# Single edits to a helical minibinder against a Pedobacter deaminase

The binder covered a surface of a Pedobacter deaminase where an aromatic-rich helix and its adjoining loops lie beside a more polar area of strands and loops. All structures and binding effects described here were predicted by computation, and none was measured in a laboratory.

Target sequence: MRKIRIFEHISLDGVIEHDGDYTYGAWTTAYRSPAGAAMLLEAYGAEFDLLLARTTYDIFSNFWPNAGDFPMANAINAATKFIVTHRPDSLQWGPVEGLSEDVINAIGKLKSTEGPDLIVVGSSTLTSLLLDQGLADEVILITYPVLLGHGKRLLADTIDARELVFVDSKATPTGLLINTYKHTGPLKK

Starting binder, 85 residues: MEAFDEIIDEVGKEIMKAAAGKGDPEAIRVISELPFLIEAAKAEMSAREEAARARGASEEEVEEELRELFRILLEALRRLLRKIR

The binder's second helix made most of the initial contacts, running from target Glu8 and Thr55 to target Phe70, while its third helix lay over target Phe63. Each variant carried a single binder edit and was compared with the current lead, initially the starting design.

## 1. R48K

R48K left predicted binding essentially unchanged, and the edit was not kept. Arg48, in the second helix, had donated a hydrogen bond to the backbone of target Asp69, whereas the shorter lysine found no stable partner. Elsewhere, binder Leu34 gained contact with target Phe63 and binder Ala40 lost target Met72. The hydrogen bond therefore seemed dispensable.

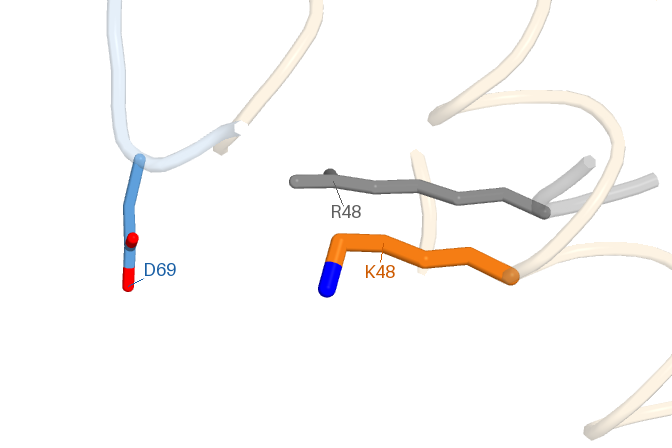
R48K beside target Asp69, with the old side chain in gray, the new one in orange and target residues in blue. Here and below, any dashes link polar atoms that lie close in one sampled model; the text goes by what most predictions agree on, which may be fewer bonds.

## 2. E26T

E26T came out behind in the prediction and was dropped. Glu26, early in the second helix, had rested against target Thr55, but the threonine variant could not be placed reliably on the target. Threonine is shorter, uncharged and less suited to helices, and any of these differences may have mattered.

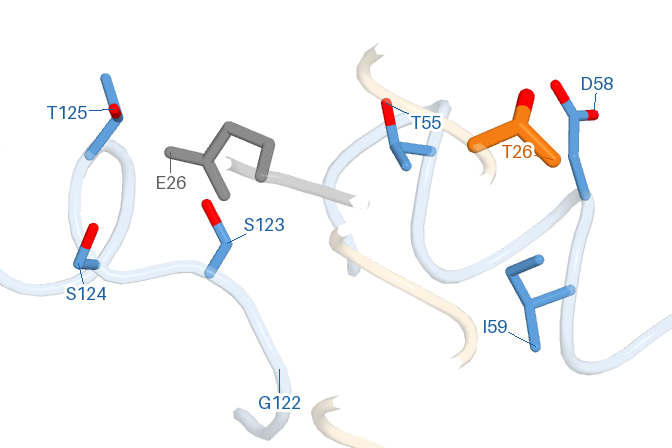
E26T laid onto the earlier design's pose, near target Thr55, Ser123, Ser124 and Thr125.

## 3. E44V

With E44V, the modelled interaction got much weaker, and the edit was rejected. Second-helix Glu44 had lain against Phe70 in a target loop, and with valine no dependable binding arrangement emerged. Glutamate's methylene groups can cover an aromatic ring while its charge stays in water, a reach that the short, branched valine probably lacked.

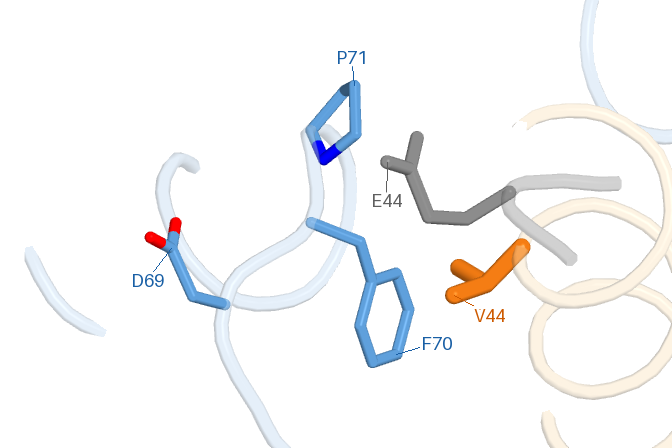
E44V laid onto the earlier design's pose, near target Asp69, Phe70 and Pro71.

## 4. I31A

I31A improved predicted binding and became the current lead. Ile31, in the second helix, had touched target Ile59, while alanine made no persistent contact. A lost contact does not itself explain a gain, though alanine may have eased crowding or stabilized the helix.

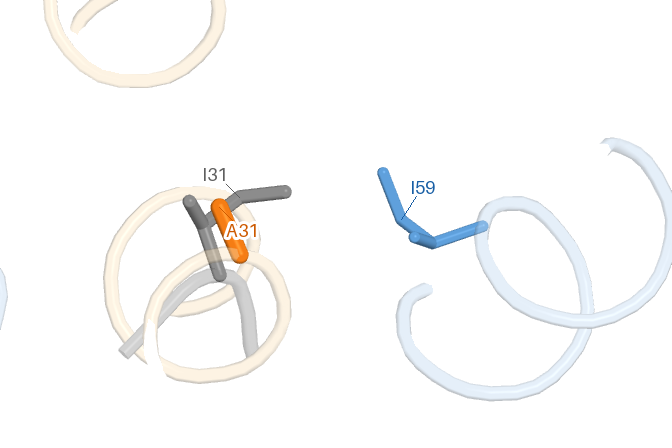
I31A next to target Ile59.

## 5. A76S

The calculation strongly disfavored A76S, which was discarded. Ala76, in the third helix, had sat against target Phe63, and the serine variant had no well-defined position on the target. A hydroxyl at this nonpolar contact may have shed water without finding a hydrogen-bond partner.

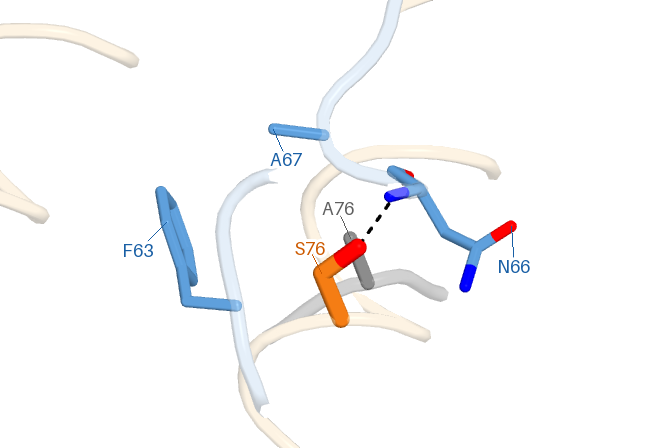
A76S with target Phe63, Asn66 and Ala67.

## 6. A40K

A40K had a large negative predicted effect and was not retained. Second-helix Ala40 had nestled against target Met72, whereas the lysine variant yielded no trustworthy complex. A long, charged side chain was probably hard to accommodate in this hydrophobic area.

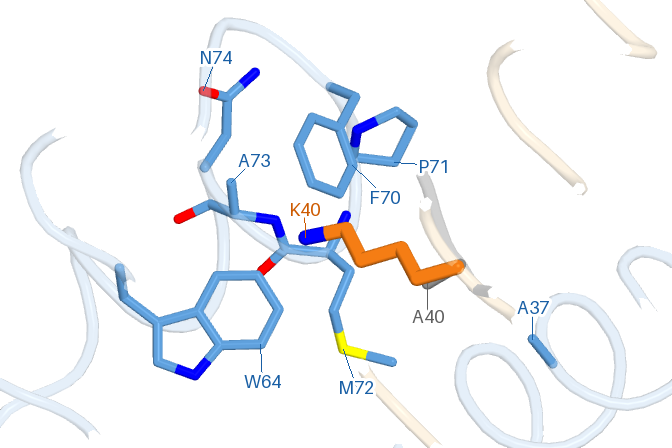
A40K laid onto the earlier design's pose, near target Trp64, Phe70 and Met72.

## 7. R79G

R79G made little difference to predicted binding, so the current lead stood. Arg79, in the third helix, had only grazed target Asn66, and glycine made no lasting contact. Binder Glu39 gained a hydrogen bond to the backbone of target Ser33. The arginine appeared to contribute little.

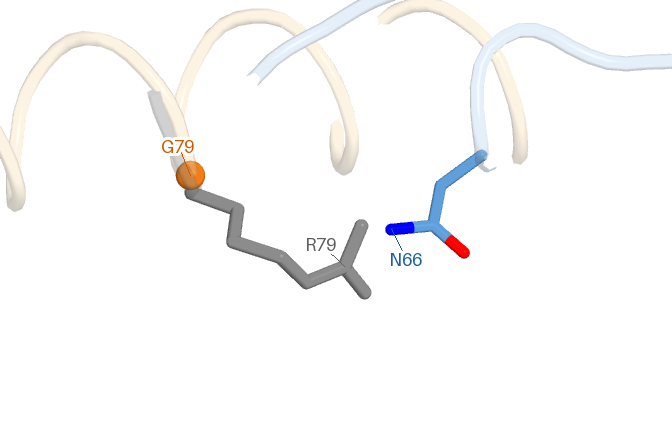
R79G near target Asn66.

## 8. A76L

A76L fell far behind in the prediction and was set aside. The alanine's contact with target Phe63 gave way to an uncertain binding arrangement. Since leucine is nonpolar, this result and that of serine together suggested that size mattered here, with little room beyond a methyl group.

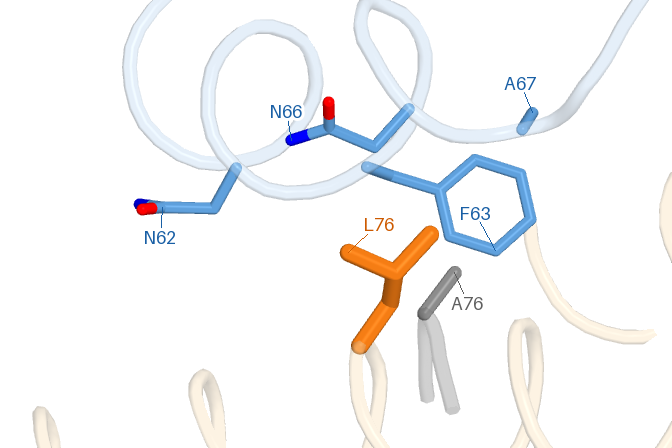
A76L with target Asn62, Phe63, Asn66 and Ala67.

## 9. E39K

Predicted binding was sharply reduced by E39K, and the edit was dropped. Second-helix Glu39 had lain along target Arg32 and Ser33, but the lysine variant could not be positioned with confidence. Reversing the charge beside an arginine plausibly turned attraction into repulsion.

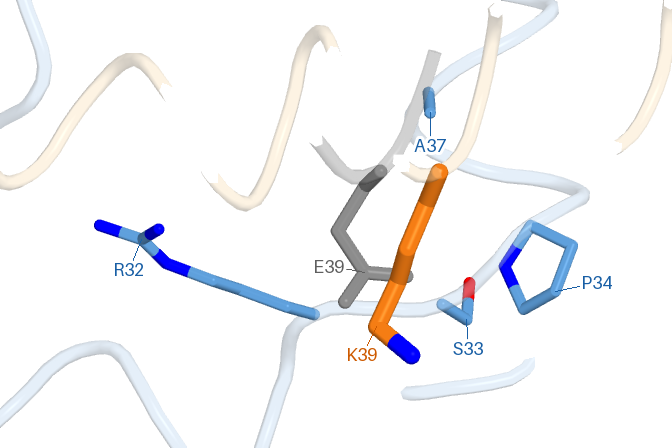
E39K with target Arg32, Ser33, Pro34 and Ala37.

## 10. L73F

L73F made the modelled interaction much weaker and was not kept. Leu73, in the third helix, had contacted target Phe63, whereas phenylalanine met target Ala67 and Phe70 instead. Binder Met16 gained target Gly25, but binder Ala40 and Ala43 lost target Met72 and Pro34, respectively. The larger ring may have pushed this part of the second helix away from the target.

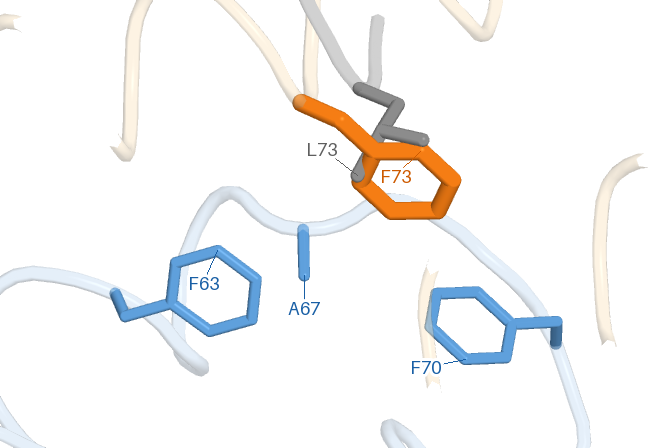
L73F with target Phe63, Ala67 and Phe70.

## 11. A76G

The predicted effect of A76G was strongly negative, and alanine was retained. Glycine removed the methyl group that had met target Phe63, and no reliable complex resulted. It may also have loosened the helix. With smaller, larger and more polar replacements all disfavored, the site appeared to need a close nonpolar fit.

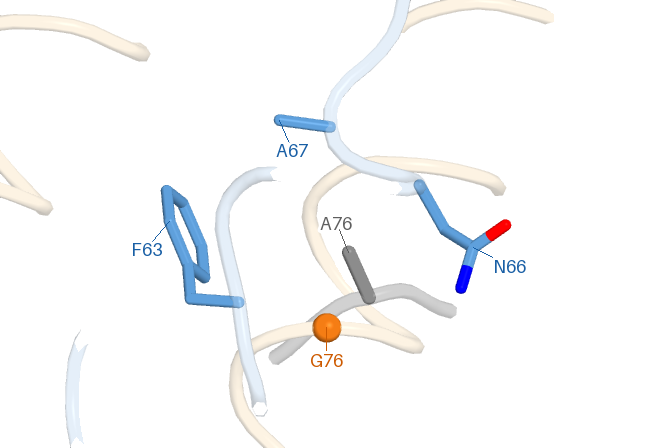
A76G with target Phe63, Asn66 and Ala67.

## 12. I72Y

I72Y was disfavored by the calculation and was not carried forward. Third-helix Ile72 had brushed target Asn66, Ala67 and Gly68, while tyrosine settled against Gly68. Binder Glu33, Leu69 and Arg79 gained contacts with target Ile59, Phe70 and Asn62, respectively, but binder Ala20, Glu26 and Ala40 lost target Tyr24, Thr55 and Met72. Such scattered changes suggested that the bulky ring had shifted the whole binder.

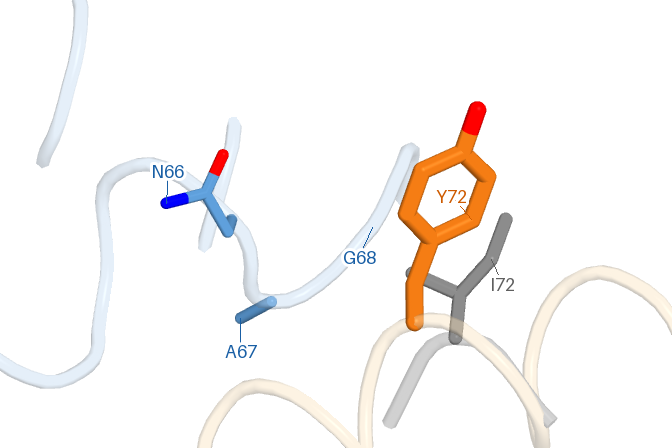
I72Y with target Asn66, Ala67 and Gly68.

## 13. M16R

M16R came out ahead in the prediction and joined I31A in the current lead. Met16, in the first helix, had only skimmed target Tyr24 and Gly25, whereas arginine lay against Tyr24. Binder Leu34 also gained contacts with target Phe60, Phe63 and Trp64. Arginine's flat, charged end suits aromatic rings, although the benefit may equally have come from better seating of Leu34.

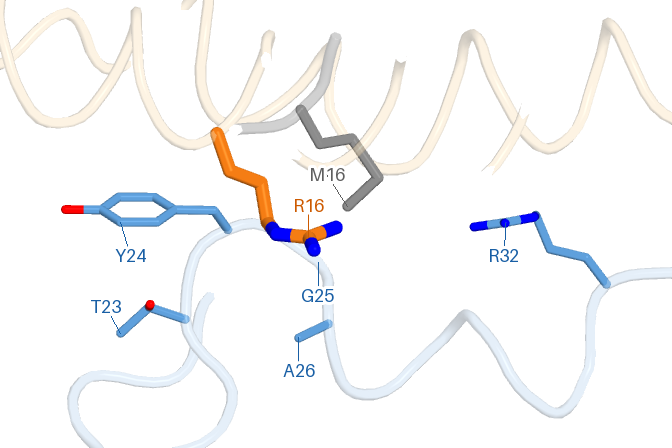
M16R with target Tyr24, Gly25 and Arg32.

## 14. L37A

L37A greatly reduced predicted binding and was rejected. Second-helix Leu37 had reached target Phe60, Trp64 and Met72, while alanine touched Phe63 and Trp64. Binder Leu34 also lost target Phe60 and Trp64, and binder Glu33 lost target Val121. Shortening the side chain probably left a hydrophobic hollow underfilled and unsettled the neighboring contacts.

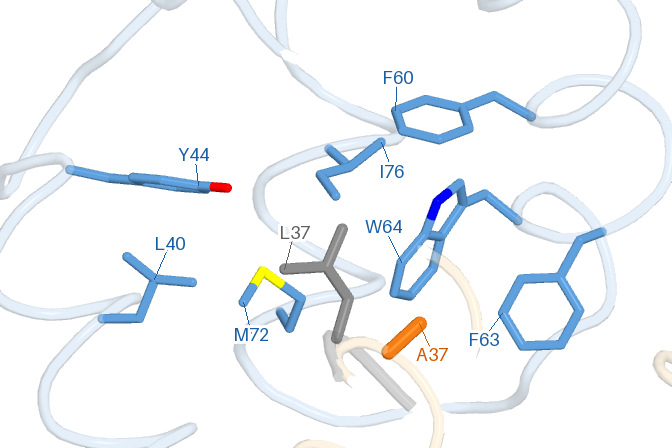
L37A with target Phe60, Phe63, Trp64 and Met72.

## 15. L69F

The modelled interaction got stronger with L69F, which was added to the current lead. Leu69, in the third helix, had been in marginal contact with target Asp69 and Phe70, whereas phenylalanine rested against Phe70. Binder Ile8 gained target Arg32 and binder Ser32 formed a hydrogen bond to target Thr28, while binder Ala43 lost target Pro34. The ring likely helped by bridging a gap to an aromatic partner.

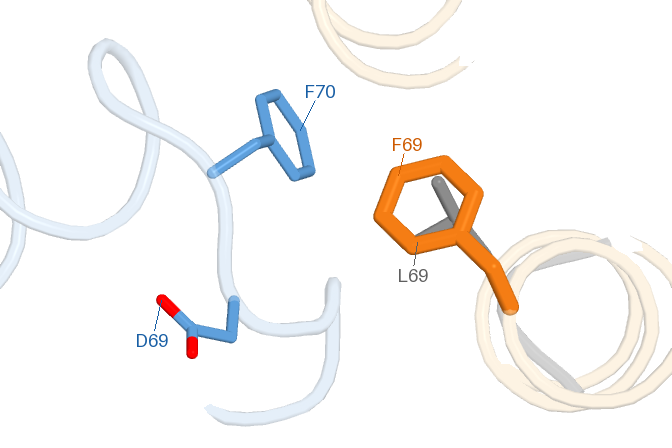
L69F with target Asp69 and Phe70.

## 16. P35D

The predicted effect of P35D was positive, and the edit entered the current lead. Second-helix Pro35 had scarcely reached target Arg32, but aspartate lay against it and formed a salt bridge. Binder Ser32 gained a hydrogen bond to the backbone of target Gly25. Binder Ile8 and Ile15 lost target Arg32 and Ile59, respectively, and binder Asp24 lost its hydrogen bond to target Thr55. Charge pairing was the likely benefit, though removing proline may also have relaxed the helix.

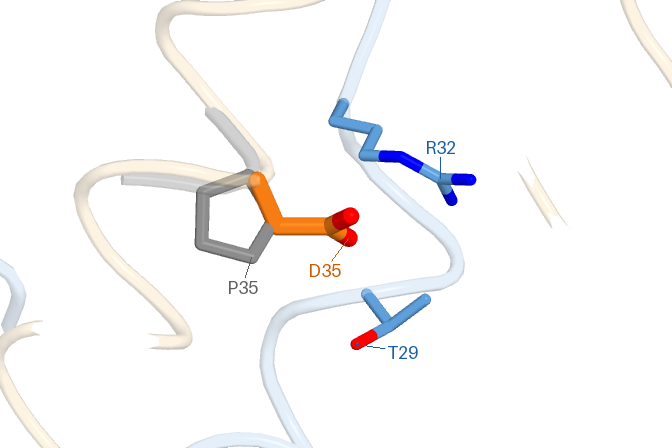
P35D with target Thr29 and Arg32.

## 17. K83L

Predicted binding was about the same with K83L, and the edit was not adopted. Lysine and leucine both contacted target Asn62 from the end of the third helix, although binder Ser32 lost its hydrogen bond to target Gly25. This contact apparently did not depend on charge.

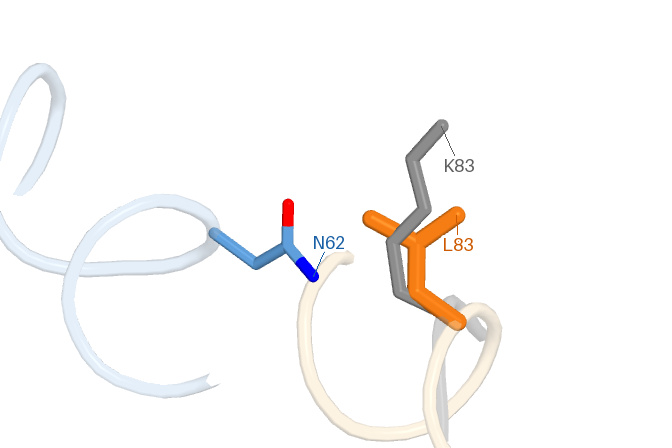
K83L beside target Asn62.

## The resulting design and the target's preferences

The best design combined I31A, M16R, L69F and P35D. It came out far ahead of the starting design in the prediction, and its interface was modelled with confidence.

Final binder: MEAFDEIIDEVGKEIRKAAAGKGDPEAIRVASELDFLIEAAKAEMSAREEAARARGASEEEVEEELREFFRILLEALRRLLRKIR

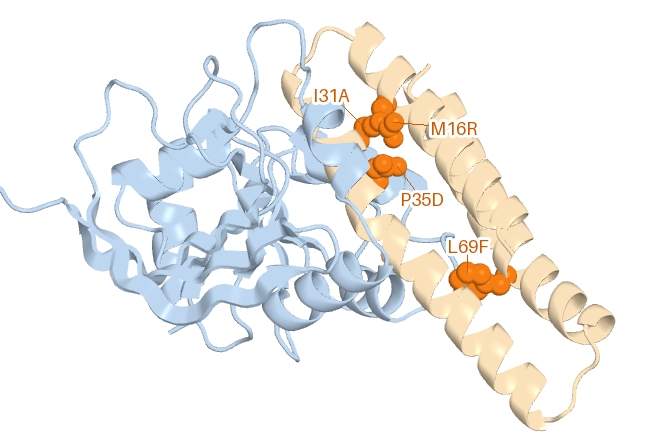
The whole final complex, with the target in pale blue, the binder in pale orange and side chains that differ from the start as orange spheres.

The predictions favored a closely fitted hydrophobic center. Binder Leu37 covered target Trp64 and Met72, and Leu73 and Ala76 covered target Phe63. Small side chains were preferred at binder positions 31, 40 and 76, while Phe69 and the long Glu44 suited target Phe70. Binder Val30, Leu34 and Phe36 added nonpolar contacts but were not varied.

Around that center, the predictions favored acidic residues at binder positions 35 and 39, both of which formed salt bridges with target Arg32 in the final model. Binder Glu26, there hydrogen-bonded to target Ser123 and Thr125, was preferred to threonine. Arginine was favored at position 16, although its contact with target Tyr24 was not evident in the final model. Positions 48, 79 and 83 each tolerated the one replacement tried.

The calculations argued against lysine at binder positions 39 and 40, larger aromatic side chains at 72 and 73, shortening Leu37 or Glu44, and replacing Ala76.